# Side-chain edits in a nanobody designed against a molybdopterin synthase sulfur carrier subunit

The target is the molybdopterin synthase sulfur carrier subunit of a BD1-7 clade bacterium.

Target sequence: MIRVLFFAKLREDLGVESLDIGFDSDIQSIHDIIARIRDQRGNDFADNITADGIVTALNHQIVKGNLPVNDGDEVAFFPPVSGG

Starting nanobody, numbered sequentially along the chain: EVQLVESGGGVVQPGGSLRLSCAASGSTFTLLAAAWYRQAPGKQRELVALIFETGSSISADSVKGRFTISRVNAKDTVYLQMNSLRPEDTALYYCYMFRRGSGSLSDYWGQGTLVTVSS

All structures and binding effects described here are predicted by computation, and none has been measured.

## S57→E

In the S57→E mutant, the predicted interaction with the target is essentially preserved. Binder S57, in CDR2, only grazes target I62, and glutamate does the same. The added charge finds no partner on the target, and the starting design remains the parent.

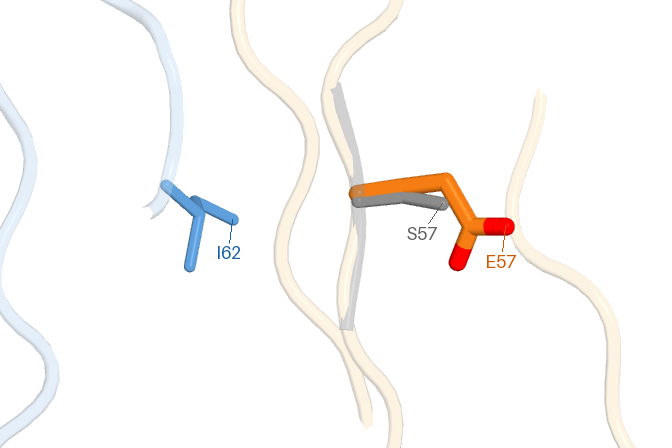
S57→E beside target I62, with the old side chain in gray, the new one in orange and the target in blue. Only one of the repeated predictions is pictured each time, with dashes for its possible hydrogen bonds; the text counts only contacts that most of the models share.

## F52→Y

Here F52→Y sharply lowers predicted binding. In the parent, this CDR2 phenylalanine packs against target A57, H60, I62 and F78, whereas the mutant cannot be placed on the target with confidence. Tyrosine adds only a hydroxyl, so a plausible inference is that this largely nonpolar site lacks either room or a hydrogen-bond partner for it. F52 is retained.

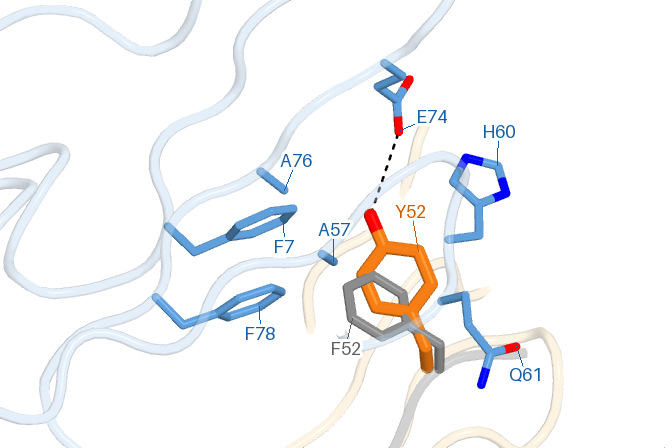
F52→Y among target residues including A57, H60, A76 and F78.

## L32→F

What L32→F produces is much weaker predicted binding. The binder's CDR1 leucine rests against target H60, and with phenylalanine no reliable binding arrangement emerges. The larger, rigid ring may crowd a histidine that binder F52, E53 and T54 also engage. The parent keeps its leucine.

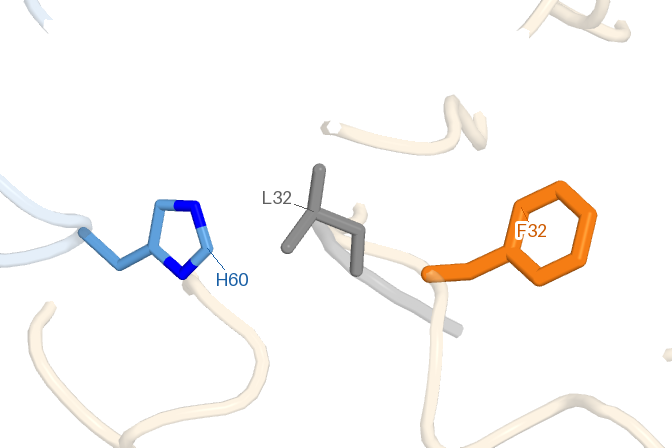
L32→F near target H60, with the mutant laid onto the earlier design's pose.

## S57→D

The S57→D mutant is expected to bind about as well as the parent. Like serine, aspartate merely brushes target I62. Elsewhere, binder D107 gains packing with target R11 and binder W109 with target A8, while binder R100 no longer lies close to the like-charged target R3. These shifts bring no net benefit, and the edit is not kept.

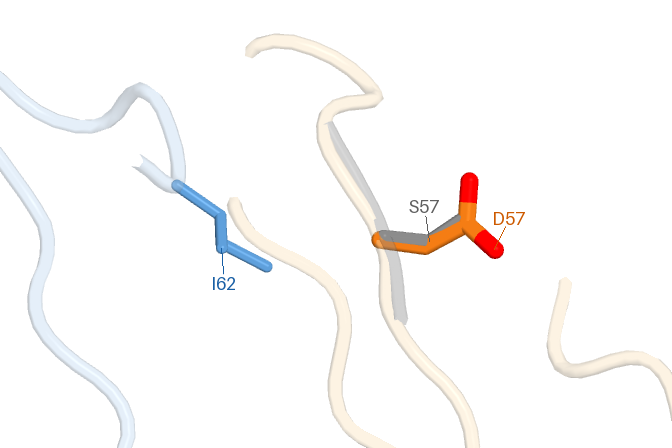
S57→D beside target I62.

## L105→K

The model indicates that L105→K strengthens the interface. The binder's CDR3 leucine makes only glancing contact with target L5, R11 and E17, and lysine has no persistent contact at all. The changes lie elsewhere: binder F52 now packs against target A76, binder F98 meets target R11, and binder R100 is no longer near target R3.

The benefit therefore seems indirect, perhaps because a polar residue at this fringe position lets the loop settle better than a poorly buried leucine does. This mutant becomes the parent.

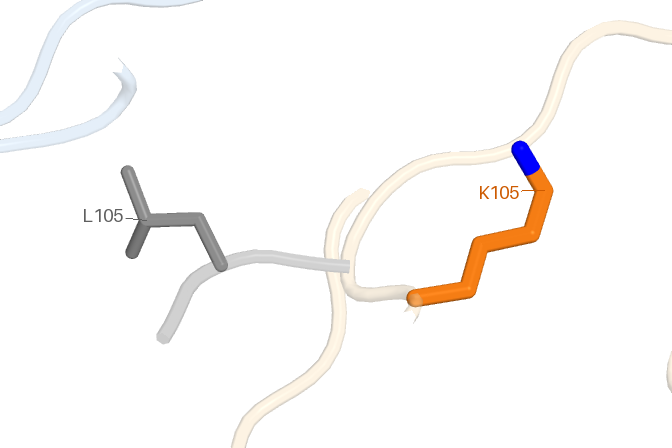
L105→K, with the old binder laid onto the new pose and no target residue close enough to be drawn.

## S57→Y

In the S57→Y mutant, the predicted interaction is greatly weakened. Tyrosine, like serine, hardly reaches target I62, but contacts are lost in the binder's framework. Binder Y37 gives up its hydrogen bond to the backbone of target P79 and its packing with target S82, and binder R45 loses its backbone pairing with S82.

Since both acidic residues are tolerated at position 57, the aromatic bulk may be responsible, although the local contacts do not explain these distant losses. S57 stays.

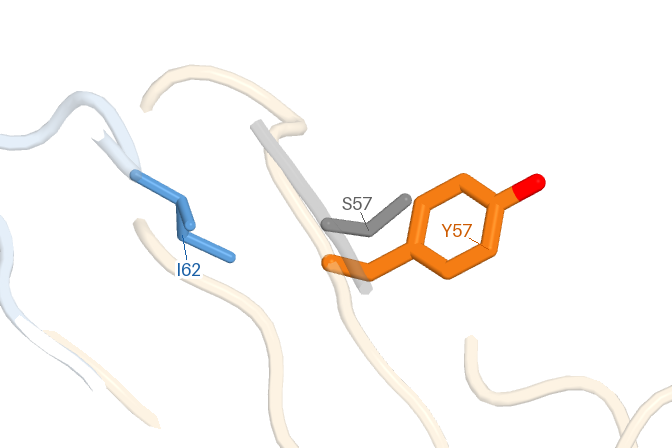
S57→Y beside target I62.

## S56→G

Here S56→G lowers predicted binding by a wide margin. This CDR2 serine lies against target Q61 and hydrogen-bonds to the backbone of target I62; the glycine mutant yields no dependable model of the complex. Glycine removes the side chain and frees the backbone, and either change could loosen the binder's hold on this target loop. The edit is discarded.

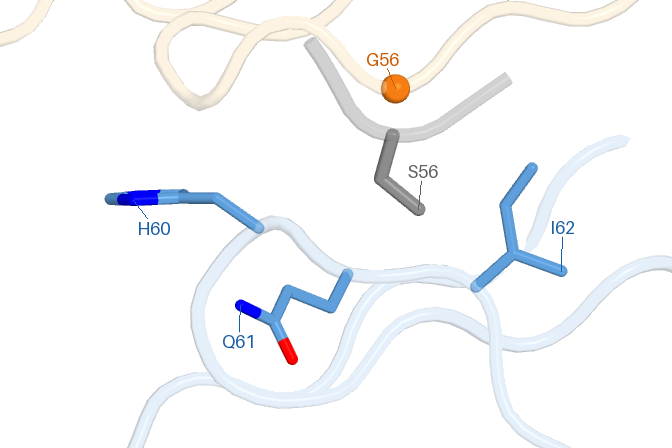
S56→G near target H60, Q61 and I62.

## E53→S/Y96→M

The pair E53→S/Y96→M produces far weaker predicted binding. In the parent, binder E53 in CDR2 hydrogen-bonds to target H60, while binder Y96 in CDR3 packs against target F7, A8 and F78 and hydrogen-bonds to the A8 backbone. With both replaced, the binder's placement becomes uncertain.

Serine may be too short to reach the histidine, and methionine has neither the ring nor the hydroxyl of tyrosine. The loss cannot be assigned to either edit alone, and neither is kept.

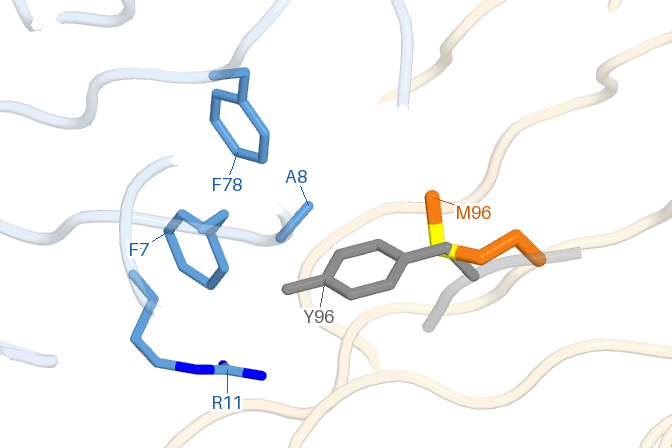
The Y96→M edit among target F7, A8, R11 and F78.

## E53→D/S106→F

On balance, the E53→D/S106→F mutant is predicted to bind much as the parent does. The shorter carboxylate at binder position 53 keeps the hydrogen bond to target H60. In CDR3, binder S106 skims target R11 and E17, and phenylalanine skims only E17, so its ring finds little to pack against. Binder F52 also loses contact with target A76. The parent is unchanged.

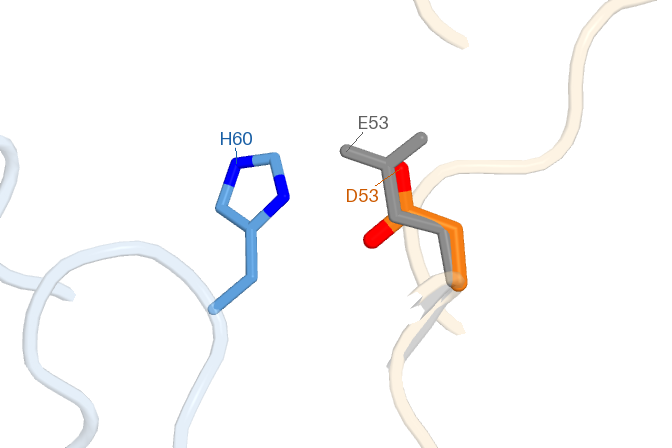
The E53→D edit beside target H60.

## K105→D

According to the model, K105→D strengthens the interface. Where the binder's lysine has no lasting contact, aspartate lightly touches target R3, L5, R11 and E17. Binder F52 gains packing with target F7, although binder R100 loses a hydrogen bond to target H60.

A negative charge may suit the neighbourhood of the target's arginines, but no salt bridge appears. Lysine also improves on leucine, so charge matching cannot be the whole explanation at this position. The D105 mutant becomes the parent.

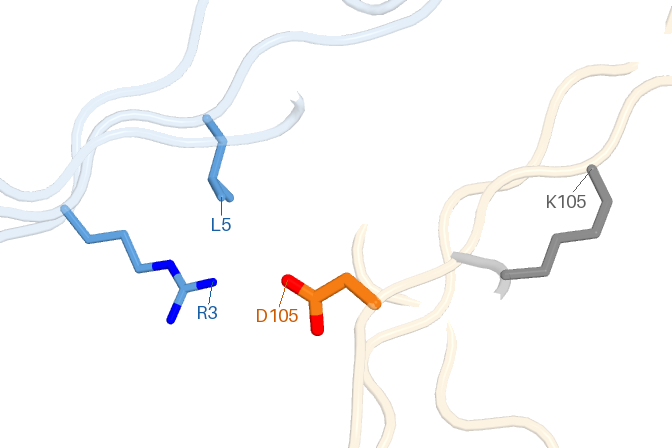
K105→D near target R3 and L5, with the old binder laid onto the new pose.

## R100→M

In the R100→M mutant, the predicted interaction is weakened. The binder's CDR3 arginine forms a salt bridge with target E74, whereas uncharged methionine holds no stable contact. Binder E53 gains packing with target H60, but binder F52 loses target F7, and binder K64 comes near the like-charged target K64. The missing salt bridge is the simplest explanation, and R100 is retained.

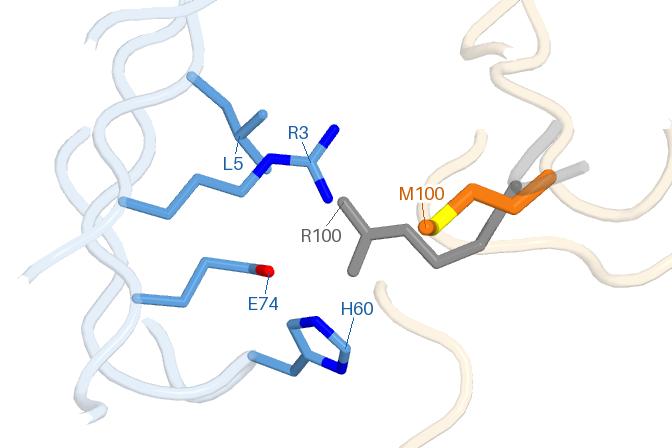
R100→M near target R3, L5, H60 and E74.

## L32→I/Y96→D

Here L32→I/Y96→D severely lowers predicted binding, leaving no well-defined complex. The parent relies on binder L32 against target H60 and on binder Y96 against target F7, A8 and F78. Isoleucine branches closer to the backbone than leucine, which may alter its fit, and aspartate would bring a charge to a nonpolar patch. Their separate effects are unresolved, and both edits are dropped.

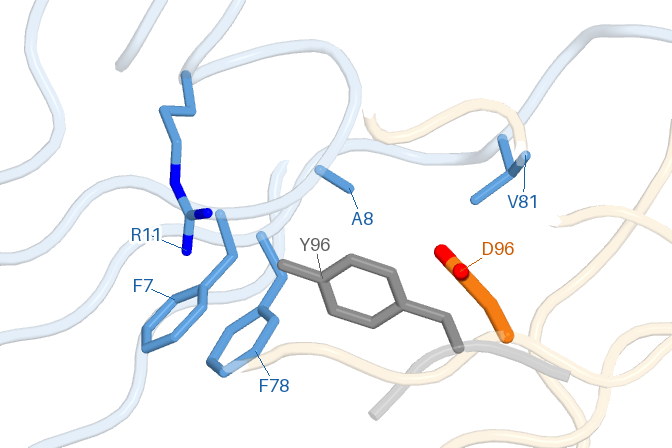
The Y96→D edit among target F7, A8, R11, F78 and V81.

## L50→K

The result of L50→K is much weaker predicted binding. This CDR2 leucine sits against target V55, I62 and F78, all hydrophobic, and the lysine mutant has no trustworthy docked position. Burying a charge there would probably cost its hydration without offering an acidic partner in return. L50 stays.

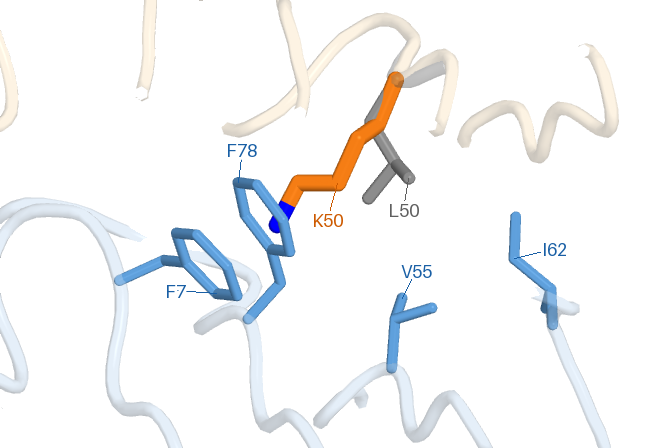
L50→K near target F7, V55, I62 and F78, with the mutant laid onto the earlier design's pose.

## L32→F

Made in the parent that now carries D105, the L32→F mutant is again predicted to bind far worse. Binder L32 packs against target H60 as before, and phenylalanine again leaves the binding geometry unresolved. The same outcome in both backgrounds suggests a local limit on size or shape, and the edit is set aside.

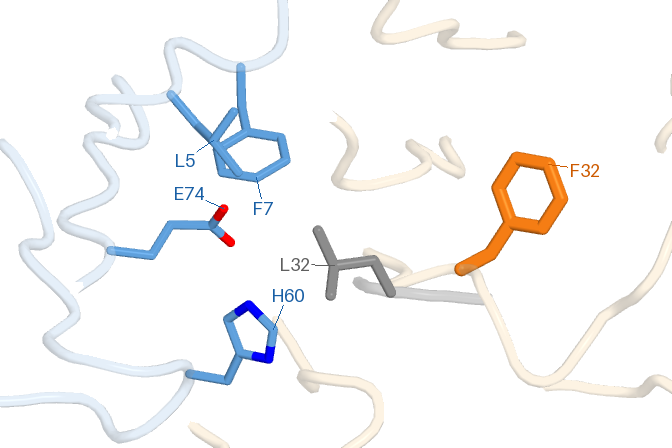
L32→F near target L5, F7, H60 and E74, with the mutant laid onto the earlier design's pose.

## E53→D/F98→Y

The model suggests that E53→D/F98→Y strengthens the interface. Binder D53 preserves the hydrogen bond to target H60, and binder Y98 in CDR3 packs against target F7 and R11 just as phenylalanine does. The new contacts come from CDR1, where binder L32 and A33 both reach target F7.

Closer packing around F7 may account for the gain. E53→D brings no improvement when paired with S106→F, but that does not isolate F98→Y as the cause. Both edits pass into the new parent.

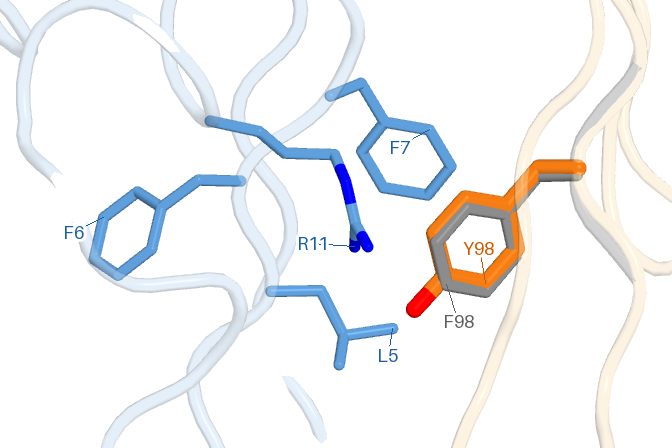
The F98→Y edit near target L5, F6, F7 and R11.

## Y96→L

In the Y96→L mutant, the predicted interaction is greatly weakened. Leucine still touches target A8, but loses the tyrosine's packing with target F7 and F78 and its hydrogen bond to the A8 backbone. Binder A33 also parts from F7, and relief of a like-charge approach between binder R100 and target R3 does not compensate.

This single edit suggests that hydrophobicity alone is insufficient at position 96, consistent with the paired mutants carrying methionine or aspartate. Y96 is retained.

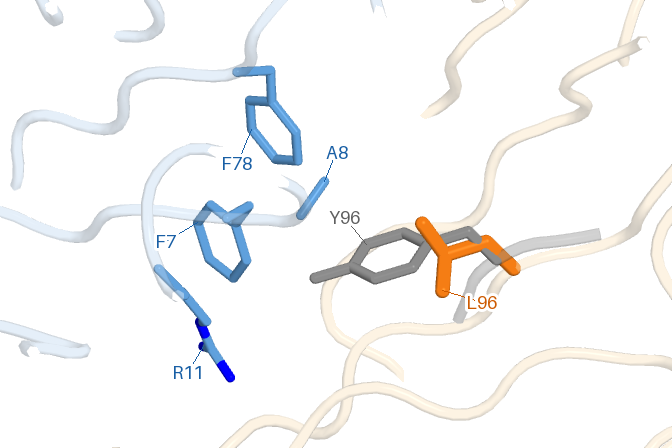
Y96→L among target F7, A8, R11 and F78.

## The resulting design and the target's preferences

The best design carries E53→D/F98→Y/L105→D relative to the start. It is predicted to bind far better than the starting nanobody, with moderate confidence in the modelled interface.

Final sequence: EVQLVESGGGVVQPGGSLRLSCAASGSTFTLLAAAWYRQAPGKQRELVALIFDTGSSISADSVKGRFTISRVNAKDTVYLQMNSLRPEDTALYYCYMYRRGSGSDSDYWGQGTLVTVSS

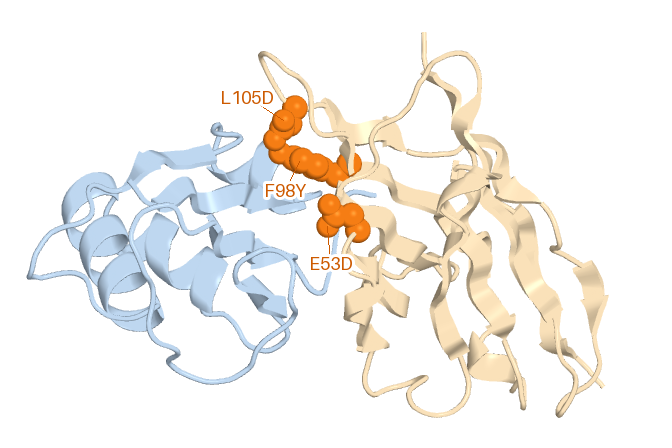
The whole final complex, with the target in pale blue, the binder in pale orange and side chains that differ from the start as orange spheres.

The predictions favor a closely fitted cover for the target's nonpolar surface. On the binder, this means leucine at 50 against target V55, I62 and F78, phenylalanine at 52 against A57, H60, I62, A76 and F78, and leucine at 32 against F7 and H60. Binder position 96 favors tyrosine, which combines aromatic packing with a hydrogen bond to the target's A8 backbone, and an aromatic ring at 98 covers target F7 and R11.

Polar contacts surround this core. The favored binder has an acid at 53 for target H60, serine at 56 for the target's I62 backbone, and arginine at 100 for target E74. At the peripheral binder position 105, aspartate fares best, followed by lysine and then leucine. Binder T54 with target H60, binder D107 with target R11, and binder Y37, R45 and L47 along target P79 to S82 also support the modelled interface, although no edit tests them directly.

The predictions disfavor a charge at binder position 50, an added hydroxyl at 52, phenylalanine at 32, glycine at 56, tyrosine at 57, and loss of either the tyrosine at 96 or the positive charge at 100.